The target is YjhB, an ADP-ribose pyrophosphatase of the NUDIX family from Pseudomonas, and the sequence used here may be a single domain of it. The site lies mostly on helices and loops near the C-terminal end of this chain. The binder is a helical miniprotein of 69 residues. All structures and binding outcomes described here are computed, and none has been measured.

Target sequence: MRVRKSARLLVVSPARRILLFRFAHASGALNGSSYWATPGGAVEEGETFASAALRELLEETGIRAPSLGEPVGFRRFEMRMSDGEVVEALEHYFYVRAATEEVCNSLWTTEERAVIAEHRWWTLDDLPLSEETIWPERLTEMVARALAA

Starting binder sequence: DDDFYAQLLEAFPQSPDAFVAFLKSQDPDVTFDGVAARMAALISRARRAGDPELLRIFKRNYREFRRQQ

Folding the sequences together gives this model.
């Protein structure tokens, strides 16, 4: 089984809200699925997890950060890709303090524009109460660890 | 370990206060955010287990905990 490395971002605003994107797939193996997930994406050749995190942060939100701390969370699980391939996903999560709640989509790839239906800044306290599918499952715990550090 | 977890599962459905009391008996320095994170973990577990009654109770008690803070 192929290992797919990804960098994800816990982007928290001054209002203590976390940025999630709603992914909605209208084609491919994931057609009909919809879920909220953190910003992020695959680690590309020649990148570290941290450099991929910075790139994805800029691409998906327009936020420039000079550096990131150590990962605050990790996940390993089997994941179905949009092309139907099942991979072993290996994710590193990085905490980011956003200065504002502005999200710039000018750098979104064609693929991102196809599947990102919307974004929302979620009040951290509301996450456990949501009826919607939110990934990662233990997001609230991960954020709490990041804030305690 | 198993005994500690079983006690968490007994305390949280009763009330947020019972849950906090148990957590503080094990770690007096536990923070508000630390309690909330453990409650969120129990909510996630109930959702994964597909137990809608337990999930409803856990969500209700989580709301009450947040309101009191």
């Amino acid at each position: 089984m192929r290992v797919r490395k990804s960098a994800r971002l816990l982007v928290v605003s001054p209002a203590r809200r976390i940025l999630l994107f709603r992914f909605a797939h209208a084609s491919g193996a994931l057609n009909g699925s919809s879920y909220w997930a953190t910003p992020g994406g695959a680690v590309e050749e020649g990148e570290t997890f941290a450099s991929a995190a910075l790139r994805e942060l800029l691409e998906e939100t327009g936020i420039r950060a000079p550096s990131l701390g150590e990962p605050v969370g990790f996940r390993r699980f089997e994941m179905r890709m949009s092309d139907g391939e099942v991979v072993e996903a290996l994710e590193h999560y990085f905490y980011v303090r956003a200065a504002t709640e502005e999200v710039c989509n000018s750098l979104w790839t064609t693929e991102e524009r196809a599947v990102i239906a919307e974004h929302r800044w979620w009040t951290l306290d509301d996450l456990p109460l949501s009826e919607e599918t939110i990934w990662p499952e233990r997001l609230t715990e991960m954020v709490a660890r990041a804030l305690a550090a | 370990d198993d005994d500690f977890y079983a006690q968490l599962l007994e305390a949280f459905p009763q009330s947020p206060d019972a849950f906090v009391a148990f957590l503080k008996s094990q770690d007096p320095d536990v923070t508000f955010d630390g309690v909330a994170a453990r409650m969120a973990a129990l909510i996630s577990r109930a959702r994964r287990a597909g137990d809608p009654e337990l999930l409803r109770i856990f969500k209700r008690n989580y709301r009450e905990f947040r309101r009191q803070q």

Each candidate is made from the incumbent, the best design so far, and is compared with it. Substitutions are always in the binder.

The first candidate changes K to R at position 59 and R to Y at position 66, both in helix 4. The starting design has no reliable placement on the target, so neither old residue has a known partner. The candidate scores below the incumbent. It also lacks a reliable placement, leaving no contacts to explain the decline.

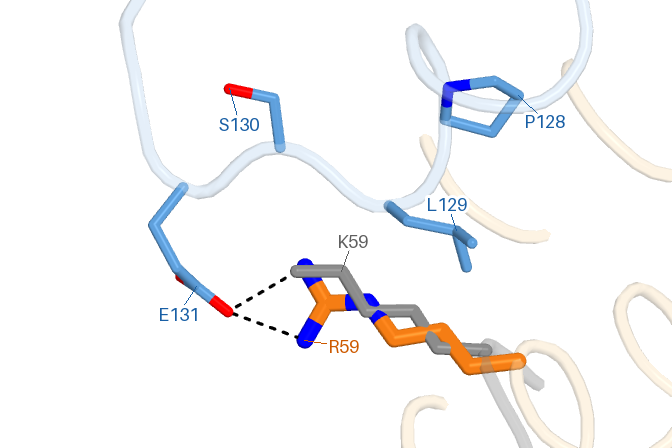
K to R at position 59 near target P128, L129, S130 and E131; close-ups show the old side chain in gray, the new one in orange and target residues in blue. Here and below, any dashes link polar atoms that lie close in one sampled model; the text counts only contacts that most of the models share.

Again from the unplaced starting design, the next candidate changes A to V at position 37 in helix 3 and R to L at position 66. It is more likely to bind, by the model, and becomes the incumbent. A defined interface appears, with V37 against target E141 and A144, and L66 against target D125. Both nonpolar side chains probably help seat the helices, though their contributions cannot be separated.

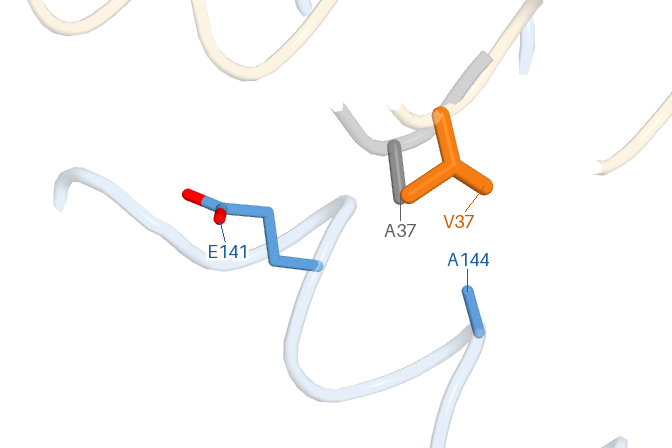
A to V at position 37, with target E141 and A144.

Two charge reversals in helix 3 follow, D to R at position 33 and R to E at position 48. D33 only grazes target R16, while R48 lies against target E137 and forms a salt bridge with it, but sits near the positive target R138. This candidate scores far above the incumbent and replaces it. R33 now forms a salt bridge with target D125, and E48 forms one with R138 while still touching E137. Binder S44 also gains packing and hydrogen bonds with E137. Matching charges at both ends of the helix is a likely reason for the gain.

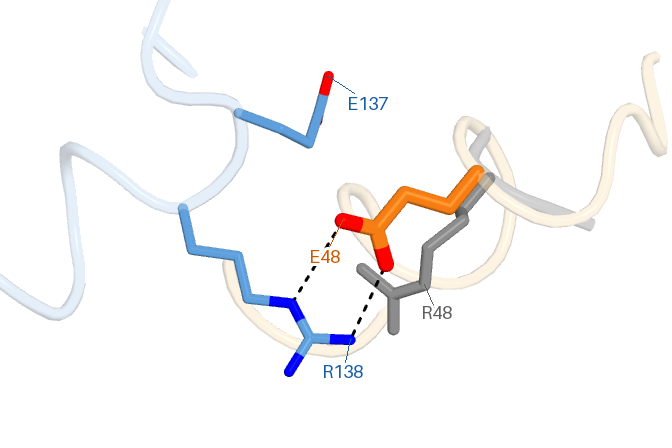
R to E at position 48, with target E137 and R138.

Another candidate changes A to E at position 40 and Y to F at position 62. A40, in helix 3, rests on target P128 and T140. Y62, in helix 4, lies across target D125, P128 and L129 and hydrogen bonds to the D125 backbone. The result is far less likely to bind, by the model, and has no dependable pose. Glutamate may crowd a snug spot with charge, and phenylalanine lacks tyrosine's hydrogen-bonding hydroxyl; either could be responsible.

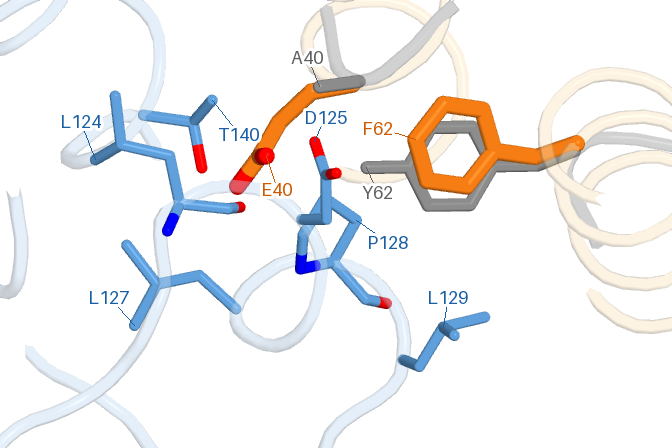
Y to F at position 62 and A to E at position 40, laid onto the earlier pose, with target L124, D125, L127, P128, L129 and T140.

T to S at position 31 is paired with R to D at position 45. T31 sits in a loop with no lasting target contact, whereas R45, in helix 3, presses against the like-charged target R138. The candidate scores about level with the incumbent, which stays. D45 forms a salt bridge with R138, and the binder's A41 backbone hydrogen bonds to the same arginine. However, binder S44 gives up its bonds to target E137 to rest on R138, and binder E48 lies near the negative charge of E137. These gains and losses may cancel.

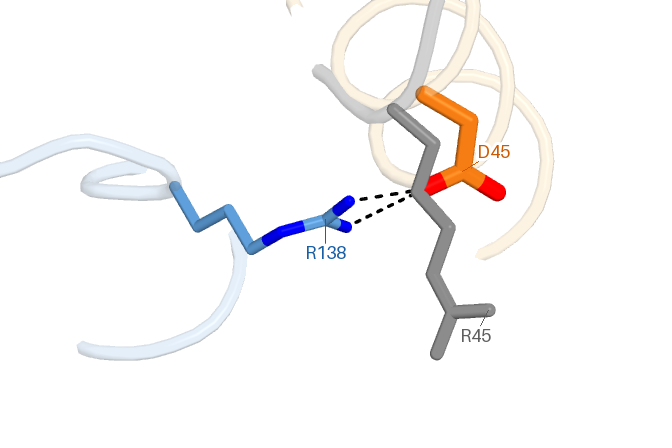
R to D at position 45, with target R138.

R to D at position 45 is then combined with L to K at position 9, in helix 1. R45 abuts target R138, and L9 is off the interface. The model finds binding about as likely as before, so neither substitution is kept. The same apparent trade recurs: D45 pairs with R138, while S44 loses its hold on target E137 and E48 sits near that residue's like charge.

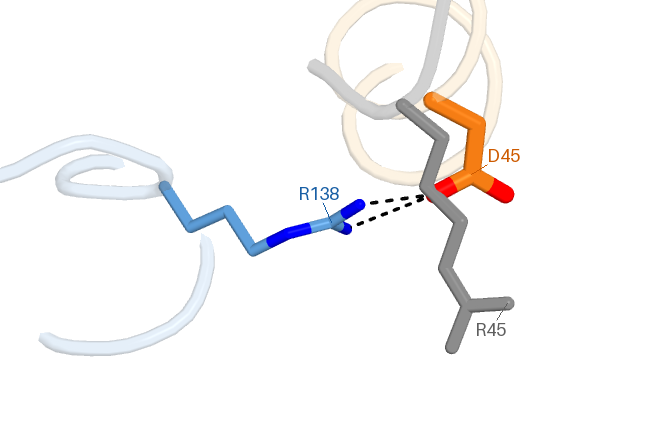
R to D at position 45 in this candidate, with target R138.

The next substitutions are I to S at position 43, in helix 3, and R to Y at position 63, in helix 4. I43 touches target P128, and R63 touches target L129. The candidate scores far below the incumbent, and the model cannot place it with confidence. Serine probably covers the proline poorly, and a rigid ring may fit the leucine less well than arginine's flexible chain, but the two effects are not separated.

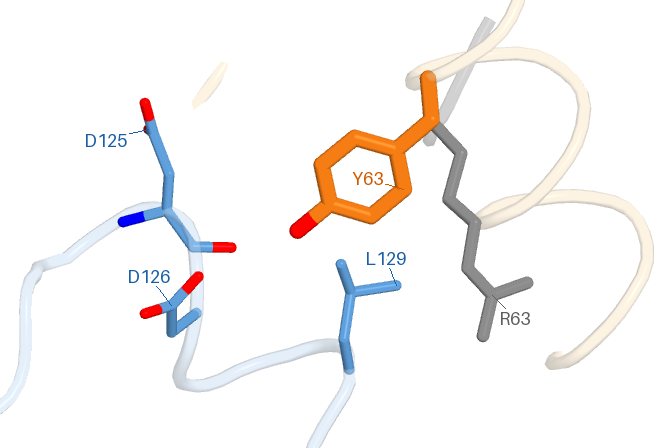
R to Y at position 63, laid onto the earlier pose, with target D125, D126 and L129.

V to R at position 37 comes with E to Q at position 48. V37 contacts target E141 and A144, and E48 touches target E137 while pairing with R138. By the model, this candidate is much less likely to bind. R37 retains only A144, and the neutral Q48 touches E137 but cannot form the salt bridge. Binder S44 and R47 also lose contacts with E137. The missing charge pair, the long side chain at 37, or both may unsettle helix 3.

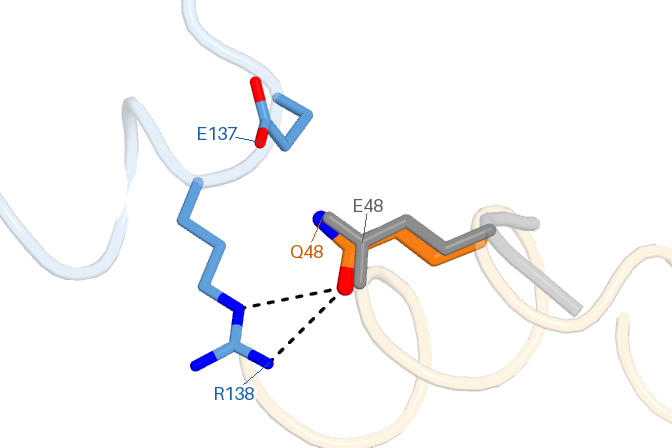
E to Q at position 48, with target E137 and R138.

In helix 2, a candidate changes V to A at position 20 and Q to L at position 26, neither of which holds a contact with the target. It scores about the same as the incumbent and is set aside. The new residues also stay off the interface, which fits the lack of change.

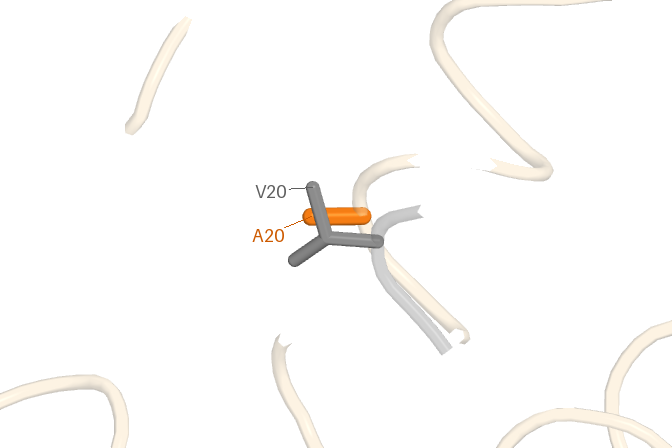
V to A at position 20, with no target residue close enough to draw.

Back in helix 3, I to V at position 43 joins R to E at position 45. The old residues lie against target P128 and R138, respectively. The pair scores below the incumbent. V43 still touches P128, E45 forms a salt bridge with R138, and binder K59 gains a hydrogen bond to the backbone of target L129. These contacts look favorable and do not explain the decline, although valine may cover the proline less fully.

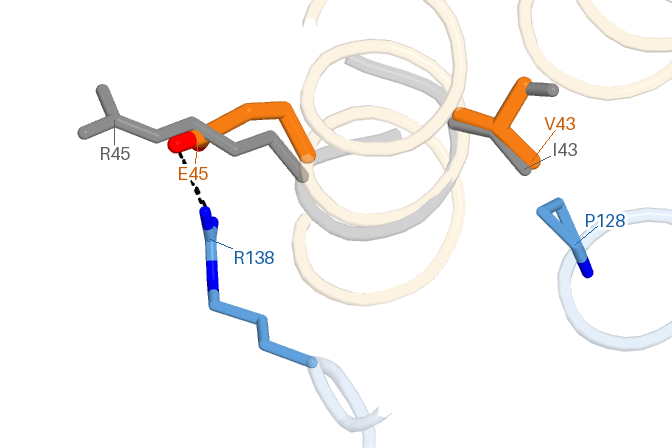
R to E at position 45 and I to V at position 43, with target P128 and R138.

F to L at position 22, in helix 2, is now tried with R to D at position 45. F22 has no regular target partner, and R45 still lies against target R138. This candidate is more likely to bind, by the model, and becomes the incumbent. As before, D45 pairs with R138, and S44 shifts from target E137 to R138. L22 stays off the interface. Because D45 brought no net gain in its earlier pairings, the salt bridge alone cannot take the credit; L22 may act through the binder's own packing.

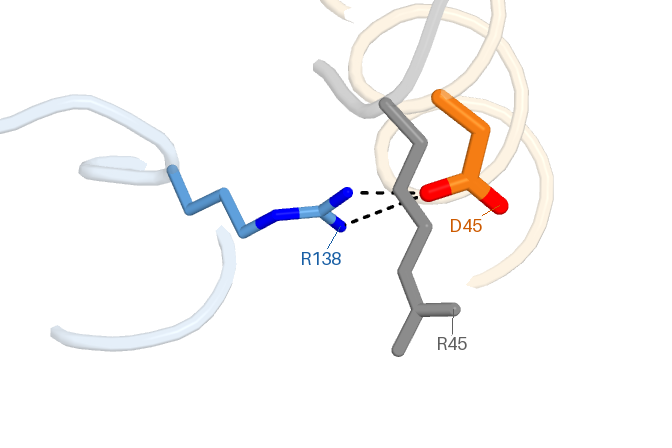
R to D at position 45 in the candidate carrying L22, with target R138.

In helix 1, D to E at position 2 and Q to K at position 14 replace residues that do not engage the target. The candidate scores on a par with the incumbent, which remains. Neither new side chain finds a partner on the target, so these polar exchanges probably matter little.

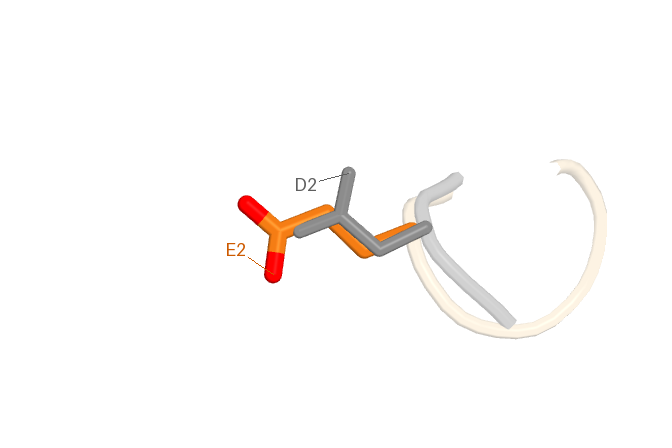
D to E at position 2, with no target residue close enough to draw.

The next candidate changes A to D at position 36 and I to M at position 43, both in helix 3. A36 has no persistent target contact, and I43 rests on target P128. It scores far below the incumbent. M43 still reaches P128, but D36 puts a negative charge beside target D125. Binder Y62 loses its hydrogen bond to the D125 backbone, and V37 loses target A144. Repulsion may contribute, as may a poorer fit at either substituted position.

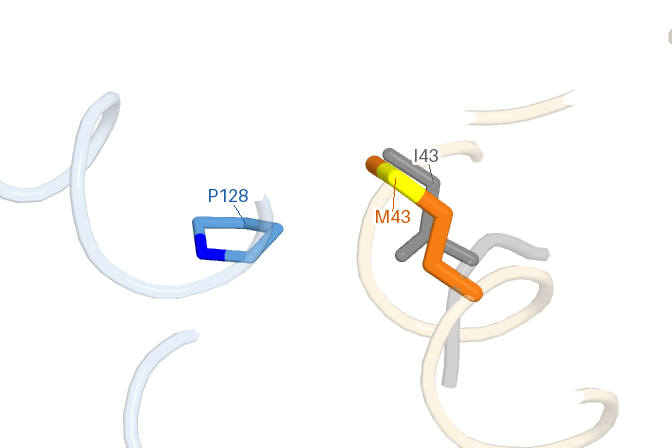
I to M at position 43, with target P128.

R to L at position 38, in helix 3, is paired with P to K at position 52, in helix 4. Neither old residue keeps contact with the target. Binding is about equally likely, by the model, and the incumbent stays. L38 and K52 likewise remain off the interface, suggesting some freedom at both positions.

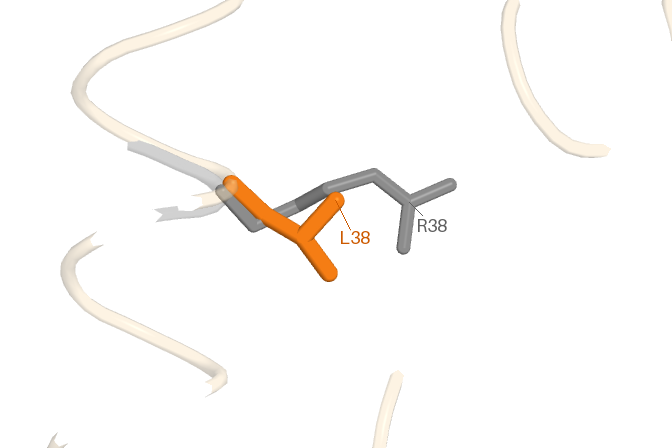
R to L at position 38, with no target residue close enough to draw.

P to K at position 52 returns alongside Y to K at position 5, in helix 1, again replacing residues outside the interface. The candidate scores roughly even with the incumbent and is not kept. Neither lysine engages the target, so the added charge seems to have little effect.

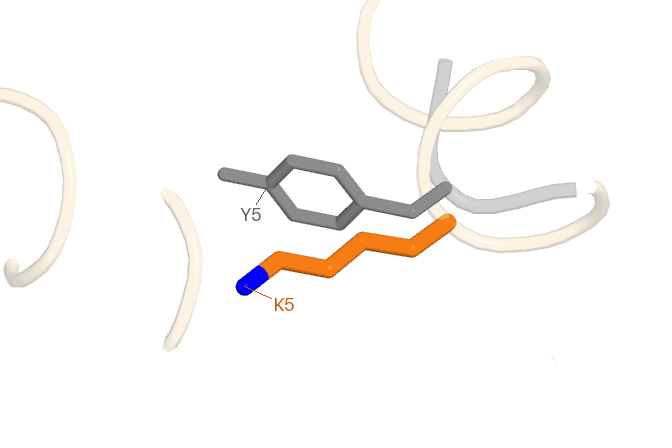
Y to K at position 5, with no target residue close enough to draw.

Another candidate combines R to L at position 38 with F to H at position 65, in helix 4. Neither R38 nor F65 has a stable target contact. It is less likely to bind, by the model. The new residues make no such contact either. Since L38 was tolerated earlier, suspicion falls on the more polar H65, which may weaken packing within the binder.

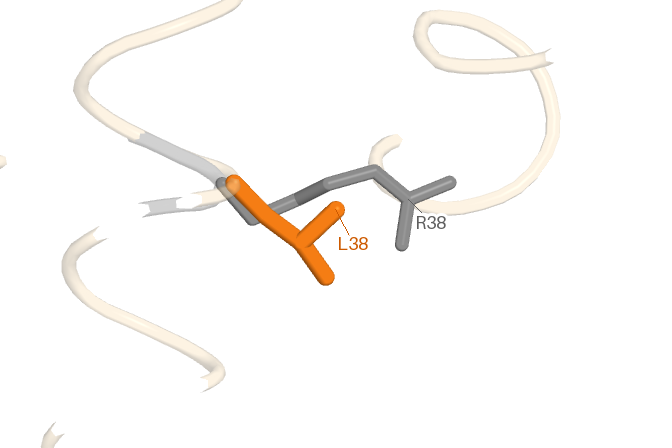
R to L at position 38 in the candidate carrying H65, with no target residue close enough to draw.

R to L at position 38 is also tried with N to G at position 61, in helix 4, where N61 is similarly off the interface. This candidate scores far below the incumbent. Neither new residue engages the target, and binder S44 even gains a hydrogen bond to target E141, so contacts do not explain the drop. Glycine tends to destabilize helices and may loosen the one that presents Y62.

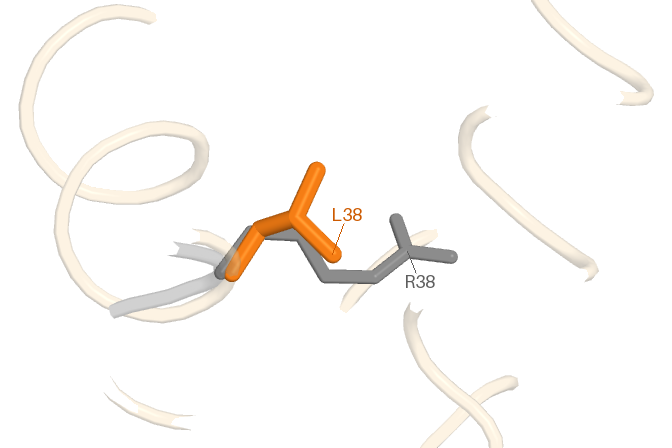
R to L at position 38 in the candidate carrying G61, with no target residue close enough to draw.

V to A at position 20 reappears with A to S at position 36, and neither old residue has a lasting target partner. The model finds this candidate much less likely to bind. A20 stays off the interface, and S36 just brushes target D125, which hardly accounts for so large a loss. A20 was tolerated before, whereas both candidates that replace A36 fare badly, hinting that a polar side chain is unwelcome there.

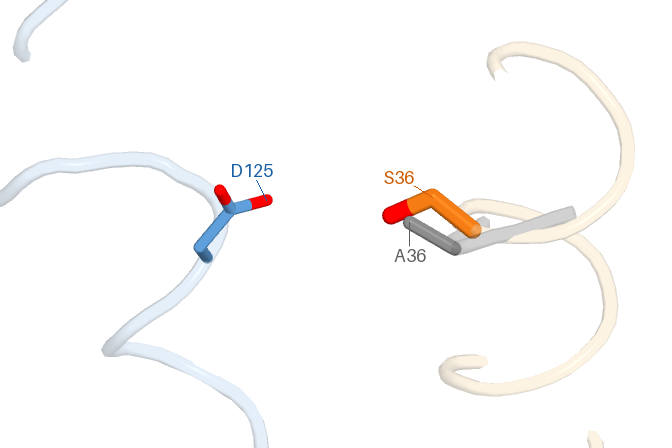
A to S at position 36, with target D125.

The best design overall is therefore the candidate that introduced L22 and D45, and it also carries R33, V37, E48 and L66 from earlier incumbents. It scores far above the starting design and has a confidently predicted interface.

Final binder sequence: DDDFYAQLLEAFPQSPDAFVALLKSQDPDVTFRGVAVRMAALISDAREAGDPELLRIFKRNYREFLRQQ

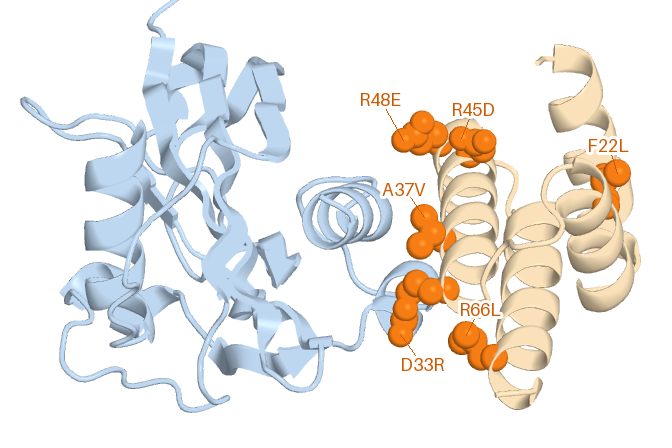
The final complex, with the target in pale blue, the binder in pale orange and side chains that differ from the start as orange spheres.

The predictions favor a binder that covers target P128 and L129 with helices 3 and 4 and matches the charges on either side. At the center, they favor a small A40 against target P128 and T140, a branched I43 on P128, and Y62 across P128 and L129 with a hydrogen bond to the D125 backbone. Binder R47 bonds to the P128 backbone, and the long chains of K59 and R63 lie on L129. Nonpolar V37 and L66 extend the packing to target A144 and D125, while the small A41 and S44 meet target E141 and R138.

Around this center, the predictions favor positive residues at 33 and 59, opposite target D125 and E131, although R33 also lies near the positive target R16. They favor a negative residue at 48, facing target R138, with aspartate at 45 as a compatible but less certain addition.

The predictions disfavor polar replacements at 36, large charged residues at 37 or 40, replacing I43, and losing the charge at 48 or the hydroxyl at 62. They also disfavor glycine at 61 and histidine at 65, even though those positions lie off the interface. Because every substitution was tested in a pair, each of these preferences remains an inference.